# Side-chain replacements in a minibinder against a putative Clostridiaceae transcriptional regulator

The target is a putative Zn-ribbon and HTH transcriptional regulator from Clostridiaceae, possibly just one domain of it. The site combines helical surfaces with a loop at the target's N-terminus, and the binder is a 65-residue, two-helix miniprotein.

Target sequence: MYCYTMAYSLQCVLRELLMWTDISSEHPIFVKTVAKLSKKDLPKSIVEELKKLNKSFEELNMNAKEQLTNAQNSVAQPTMCGYMNQAKMLLNEFGRLNRIWIGLIKEIMKYGKDDKVWQTLLSHIEEEQIYMDRLFHTLYMQI

Starting binder: MSRILRRFLRRLDRRLEAYEERFEAAKALNGYNSDDVEFYDWMIKSMAKILEEFKELEEREEKEQ

Here is the predicted structure of the unmutated complex.
Amino acid sequence: MYCYTMAYSLQCVLRELLMWTDISSEHPIFVKTVAKLSKKDLPKSIVEELKKLNKSFEELNMNAKEQLTNAQNSVAQPTMCGYMNQAKMLLNEFGRLNRIWIGLIKEIMKYGKDDKVWQTLLSHIEEEQIYMDRLFHTLYMQI
Amino acid sequence: MSRILRRFLRRLDRRLEAYEERFEAAKALNGYNSDDVEFYDWMIKSMAKILEEFKELEEREEKEQ
Repeated sequence: MYCYTMAYSLQCVLRELLMWTDISSEHPIFVKTVAKLSKKDLPKSIVEELKKLNKSFEELNMNAKEQLTNAQNSVAQPTMCGYMNQAKMLLNEFGRLNRIWIGLIKEIMKYGKDDKVWQTLLSHIEEEQIYMDRLFHTLYMQI
Repeated sequence: MSRILRRFLRRLDRRLEAYEERFEAAKALNGYNSDDVEFYDWMIKSMAKILEEFKELEEREEKEQ
């Protein structure tokens, strides 16, 4: 069952986190790859930020997976309050990372302004990340 | 490089299918003009355009290899 904007269960919130952190971890790699293919001369500092964001979203995805597994197996040590607090921490961390990422996307858009394919990719990614920001803020407020 | 791009395109195809499923489910749950329905409608159209553009890029890279 999909949560969308309604936190029907803690597990559905964690499933949303799994999907969107997986997608978010891919995006810095895709941008870096397309930048190379289209010979965008991105500063080394931006390339390093892309690598850091990929790693951070991968770690968040792994943490969400662990929490979902623990909740499903009923062997998890935290009580229900503990599960909710951990999910809130993951949602907060996603929001923090995602705002950094959206800011970086806007900086990257300054390169290749006359390359429609490049700009279309960046705009698509930005729209996905903006939706995620609203989604997870909404879910956070419910739990 | 070409292998990474092909992987990206395959993942976009699967993502498009997932978004289409979520679009239909959102219409049933939230009504036609909800934020979720609007997002998935936009994303499906945007992804279809991106898939077309990147398939053309992949073809060009293979001819130039």

All structures and outcomes here are computed, with each modelled complex judged at its interface, and none is measured. Each mutant is made from and compared with the incumbent, the best design up to that point. Replacements always refer to the binder.

## S46Y

S46Y gives a predicted loss. The serine, on the binder's second helix, hydrogen-bonds to target H124, whereas tyrosine only rests against it. The larger ring apparently does not make up for the missing bond.

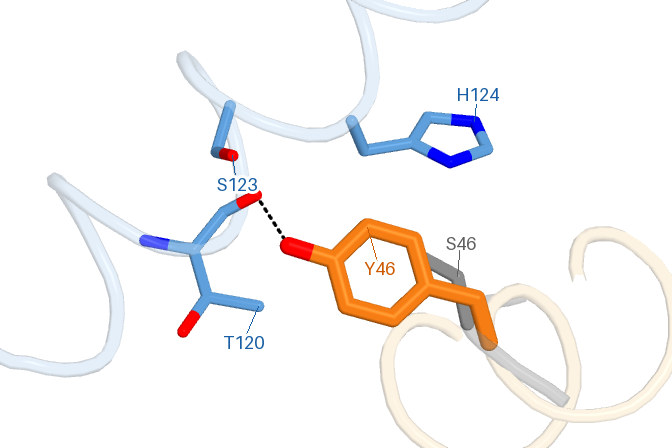
S46Y near target T120, S123 and H124, with the old side chain gray, the new one orange and target residues blue. These views use one predicted model apiece and draw its polar contacts as dashes; the text follows the consensus of the predictions, so the two can differ.

## R22Q + L29M + F39Y

R22Q + L29M + F39Y also registers a predicted loss. On the binder's first helix, Q22 stays against target Y2, Y4 and M19 but, being neutral, cannot keep the salt bridge to target E16. That may outweigh binder M29 reaching target Y8 and binder Y39 bonding to the backbone of target E127.

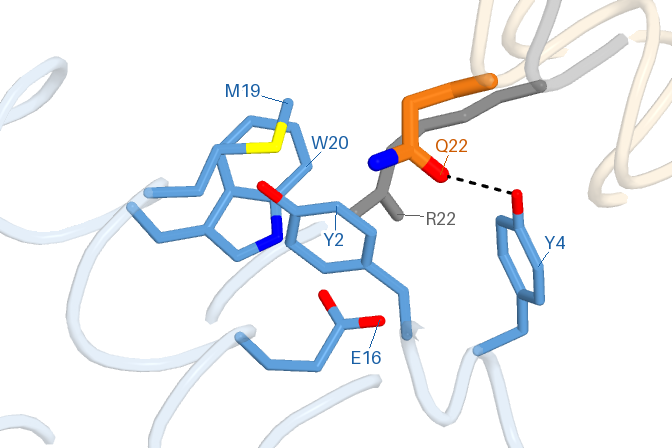
R22Q with target Y2, Y4, E16, M19 and W20.

## R15L + L29V + S46T + E61L

A large predicted loss follows R15L + L29V + S46T + E61L. Binder R15, on the first helix, forms salt bridges with target E26 and E128 and a hydrogen bond with target H27; leucine keeps only the nonpolar contact with target I23. Binder V29 leaves target Y4, and binder T46 lacks the bond to target H124, so the cost may be shared.

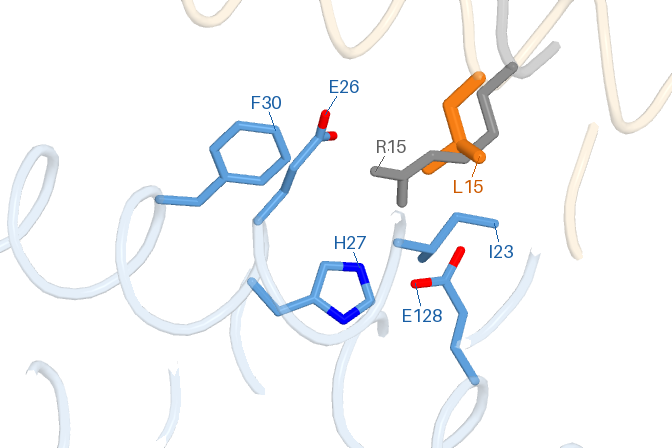
R15L with target I23, E26, H27, F30 and E128.

## R11E + R15K + E21R

With R11E + R15K + E21R, the prediction is a loss. Binder K15 still engages target H27 and E128, but neither it nor binder E11 pairs with target E26, which now has a like charge nearby. Binder R21 also drops the hydrogen bond to target Y2. The weakened polar network is a plausible cause.

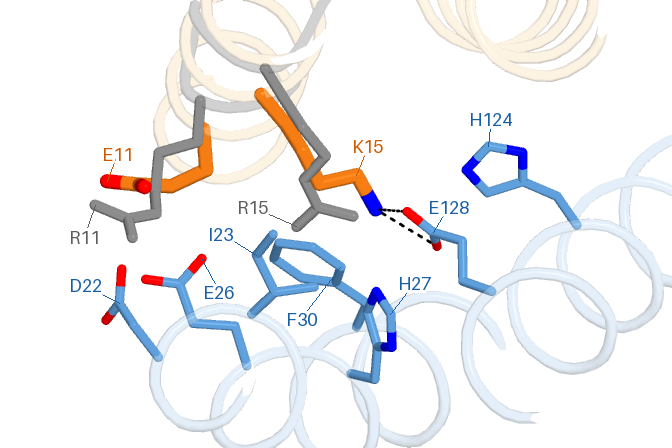
R15K and R11E with target D22, I23, E26, H27, F30 and E128.

## E53L

E53L leaves the prediction essentially unchanged. Leucine keeps the second helix in contact with target V117 and adds target T120, while binder F54 parts from V117. The glutamate's charge seems dispensable here.

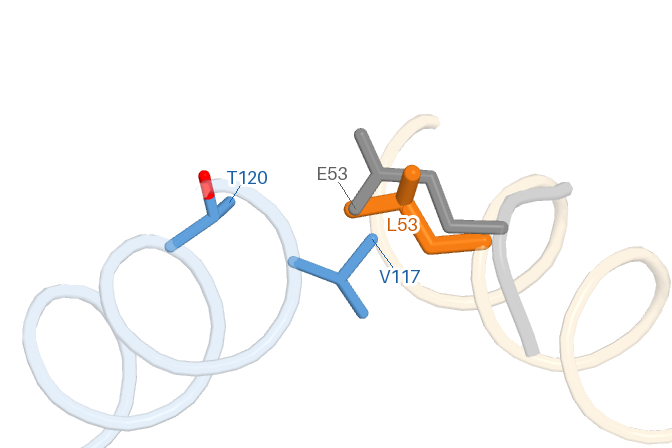
E53L with target V117 and T120.

## R11K + R15Q + L29V + M43F

R11K + R15Q + L29V + M43F comes out as a predicted loss. Binder K11 preserves a salt bridge to target E26, but binder Q15, though bonded to target H27, has no charge to offer the acidic residues. Binder V29 only grazes target Y4, and binder F43 lies against target H124 and E128 without reaching E127. No single cause can be separated out.

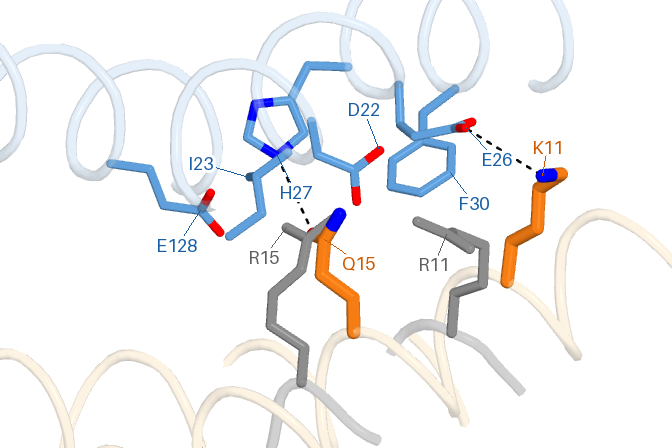
R15Q and R11K with target D22, I23, E26, H27, F30 and E128.

## R15K + R22Q + D36E + E53A

For R15K + R22Q + D36E + E53A the predicted loss is large. The model cannot place this mutant reliably, so its contacts cannot be interpreted. It replaces the arginines that pair with target E16, E26 and E128, which may contribute.

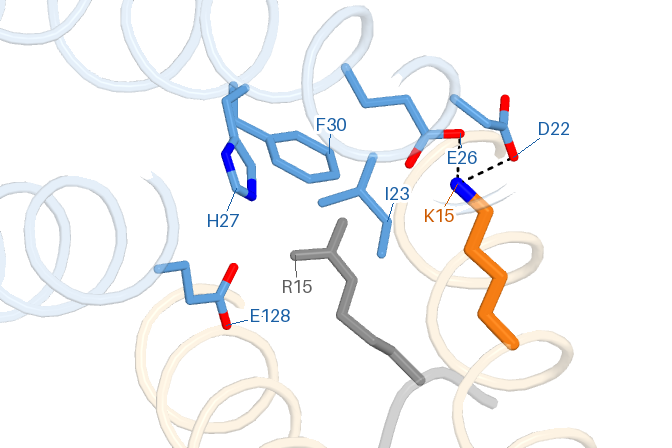
R15K with target D22, I23, E26, H27, F30 and E128.

## D36H

D36H yields a predicted gain and becomes the incumbent. Near the start of the second helix, aspartate touches target Y4 and hydrogen-bonds to target Y131. Histidine keeps that bond and lays its ring against target Y131 and T5, while binder N30 gains a bond to T5. A side chain able both to pack and to hydrogen-bond seems to suit this spot, even though several contacts with target Y2 lapse.

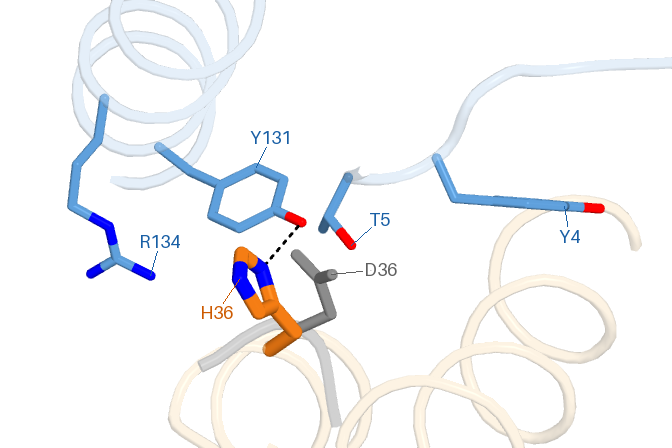
D36H with target Y4, T5, Y131 and R134.

## R15Q

On its own, R15Q produces a predicted loss. Glutamine still touches target I23 and hydrogen-bonds to target E128, but the salt bridges to target E26 and E128 and the bond to target H27 disappear. This isolates the arginine's value, which probably lies in its charge together with its long, multiply bonding side chain.

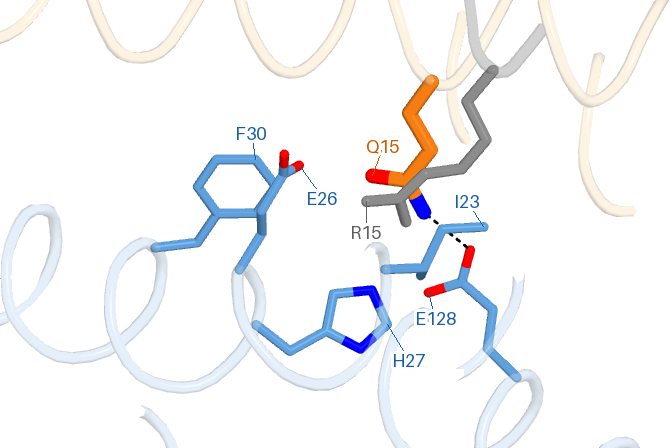
R15Q with target I23, E26, H27, F30 and E128.

## L57R

The prediction barely moves with L57R. Late in the second helix, the leucine has no consistent target partner and arginine merely brushes target L37, as would be expected of a peripheral position.

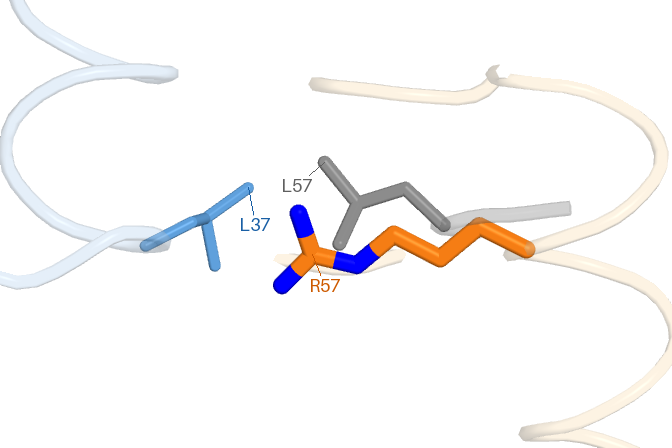
L57R with target L37.

## F8M + Y19F + L29F + D35A

F8M + Y19F + L29F + D35A incurs a large predicted loss. In the middle of the first helix, F19 remains against target M19 and W20 but lacks the hydroxyl that bonds to target E128. Binder F29 loses target Y4, while binder M8 keeps target F30 and adds T33. The missing hydroxyl and the lost loop contact are the likeliest causes.

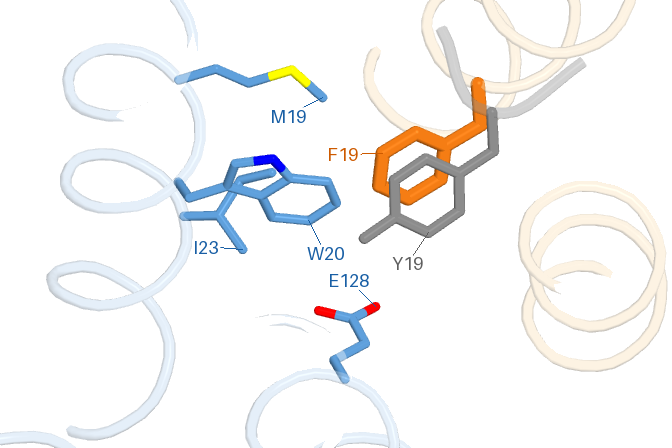
Y19F with target M19, W20, I23 and E128.

## F8V + H36F + E53D

Another large predicted loss comes with F8V + H36F + E53D. Binder F36 sits against target Y4 and T5, but its ring cannot hydrogen-bond like histidine and it leaves target Y131. Binder V8 and D53 keep their target partners, which points toward position 36 without isolating it.

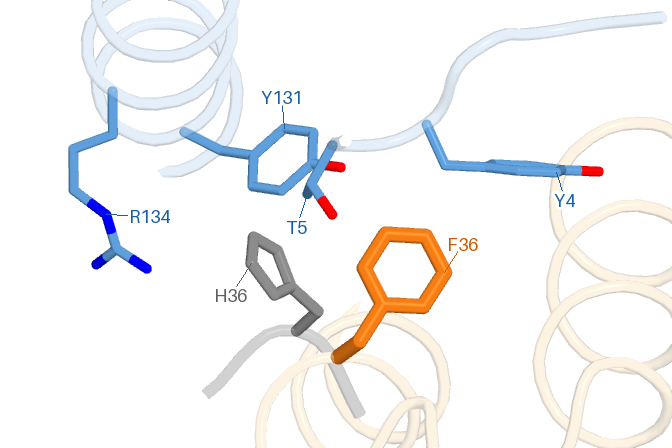
H36F with target Y4, T5, Y131 and R134.

## F8M + R11V + N30E + D35K

F8M + R11V + N30E + D35K delivers a predicted gain, and these replacements join D36H in the incumbent. Binder M8 spans target F30 and T33. Binder V11 trades salt bridges with target D22 and E26 for contact with F30, which binder L12 now meets too. Binder E30 bonds to target T5, including its backbone, and binder K35 has no regular partner. Nonpolar cover of F30 and a firmer hold on the loop may both help.

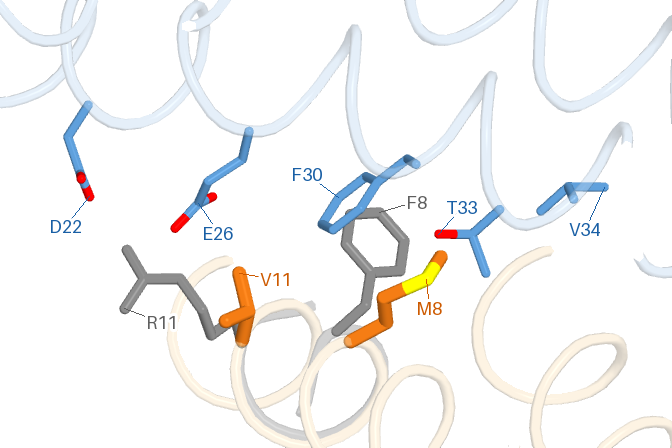
F8M and R11V with target D22, E26, F30, T33 and V34.

## L5H + Y19E + K49H + E61D

The result of L5H + Y19E + K49H + E61D is a large predicted loss. No dependable binding geometry emerges. In the incumbent, binder L5 meets target L37, and binder Y19 lies among target M19, W20 and I23 while bonding to E128. A glutamate there would plausibly suit neither the nonpolar neighbours nor the acid.

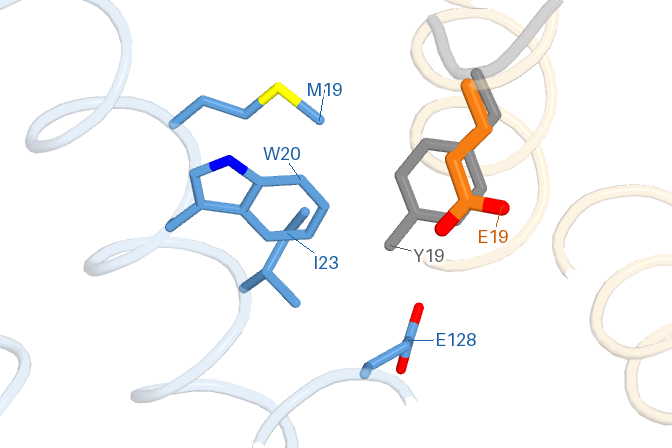
Y19E, laid onto the earlier design's pose, with target M19, W20, I23 and E128.

## L12F + R15H + H36A + E61D

L12F + R15H + H36A + E61D likewise shows a large predicted loss. Binder H15 touches target I23 and E26 but makes none of the arginine's polar bonds, and binder A36 gives up the bonds to target T5 and Y131. Binder F12 stays on target F30. Positions 15 and 36 each mattered when changed alone, so both probably contribute.

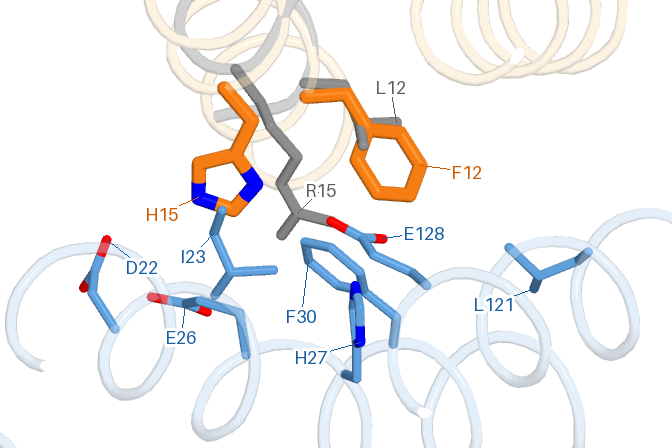
R15H and L12F with target I23, E26, H27, F30 and E128.

## A26I

A26I brings no appreciable predicted change, and the incumbent stays. Isoleucine, late in the first helix, extends contact from target Y4 to T5, but the backbone hydrogen bond to Y4 is no longer seen. These effects may cancel.

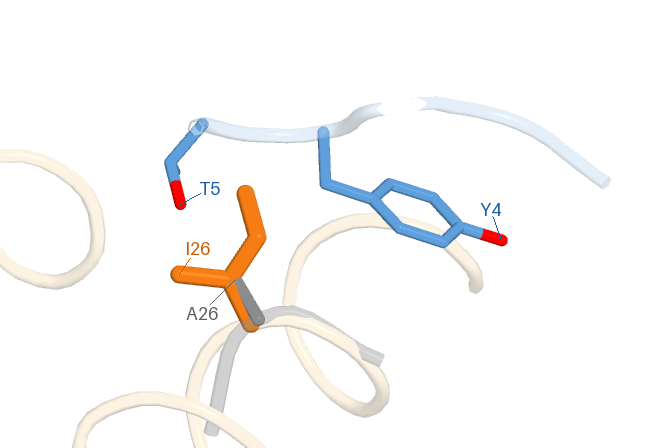
A26I with target Y4 and T5.

## R15V + M47Y + L57E

R15V + M47Y + L57E amounts to a large predicted loss. The binder's placement is too uncertain to read contacts from. Valine cannot supply the polar bonds of binder R15, and the new tyrosine beside target H124 or glutamate beside target L37 may add to the cost.

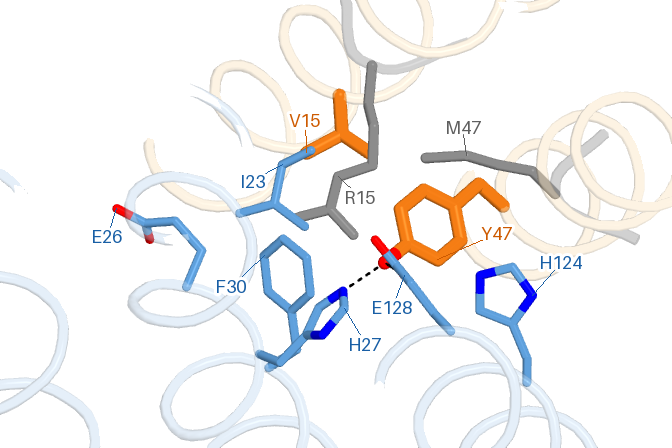
R15V and M47Y with target I23, E26, H27, F30, H124 and E128.

## R22Q + A25K + L29H + E61Q

From R22Q + A25K + L29H + E61Q comes a large predicted loss. Binder Q22 makes no lasting target contact, forfeiting the salt bridge to E16 and the backbone bond to Y4. Binder K25 and H29 touch target Y2, but hydrogen bonds to target T5 and Y131 vanish, suggesting that this end of the interface loosens as a whole.

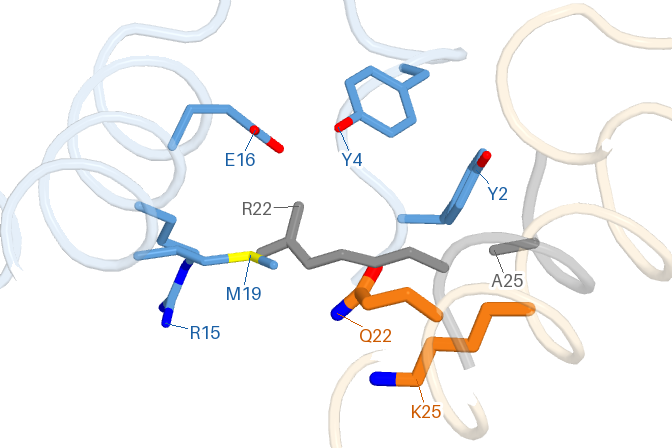
R22Q and A25K with target Y2, Y4, R15, E16 and M19.

## L29Q + M43F + M47S

L29Q + M43F + M47S achieves a predicted gain and is carried forward. Binder Q29 keeps target Y4, reaches target M1 and bonds to the backbone of target Y2. Binder F43 moves in among target W20, E128 and Y131. Binder S47 only skims target H124, which binder W42 and S46 now lie against. M43F earlier appeared in a losing mutant that retained M47, so the smaller serine may make room for the ring, though this pairing is not tested alone.

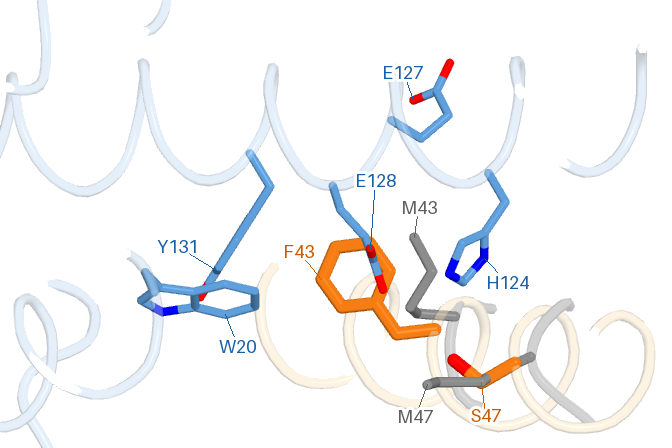
M43F and M47S with target W20, H124, E127, E128 and Y131.

## The final design

The best design overall carries F8M + R11V + L29Q + N30E + D35K + D36H + M43F + M47S. It shows a large predicted gain over the start, and its interface is modelled with confidence.

Final binder: MSRILRRMLRVLDRRLEAYEERFEAAKAQEGYNSKHVEFYDWFIKSSAKILEEFKELEEREEKEQ

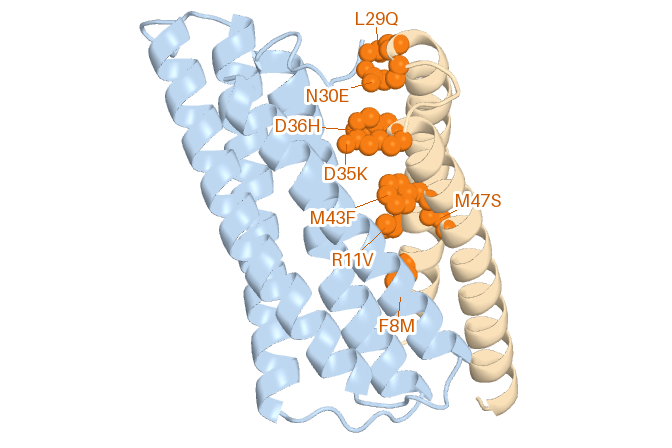
The final complex, with the target pale blue, the binder pale orange and side chains that differ from the start as orange spheres.

## What the predictions favor against this target

At the centre, the predictions favor arginine at binder position 15, facing target I23, H27 and the nearby glutamates. Every mutant that replaces it loses, including those with lysine. They also favor histidine at binder position 36, which both contacts and hydrogen-bonds to target Y131. These preferences are the best supported, since single replacements test them.

Evidence from combined replacements favors keeping binder Y19, with its ring against target W20 and its hydroxyl at target E128, and binder R22, paired with target E16. Along the target's N-terminal loop, hydrogen-bonding side chains such as binder Q29 and E30 are favored. Target F30 appears to suit nonpolar partners such as binder M8, V11, L12 and F54, and the area by target W20 and Y131 accepts binder F43 alongside a small residue at 47.

The changes to avoid are those that remove the charge at binder 15 or 22, strip hydrogen bonding from 19 or 36, or swap the serine at 46 for tyrosine. Binder positions 26, 53 and 57 each tolerate the single replacement tried, but offer no predicted gain from it.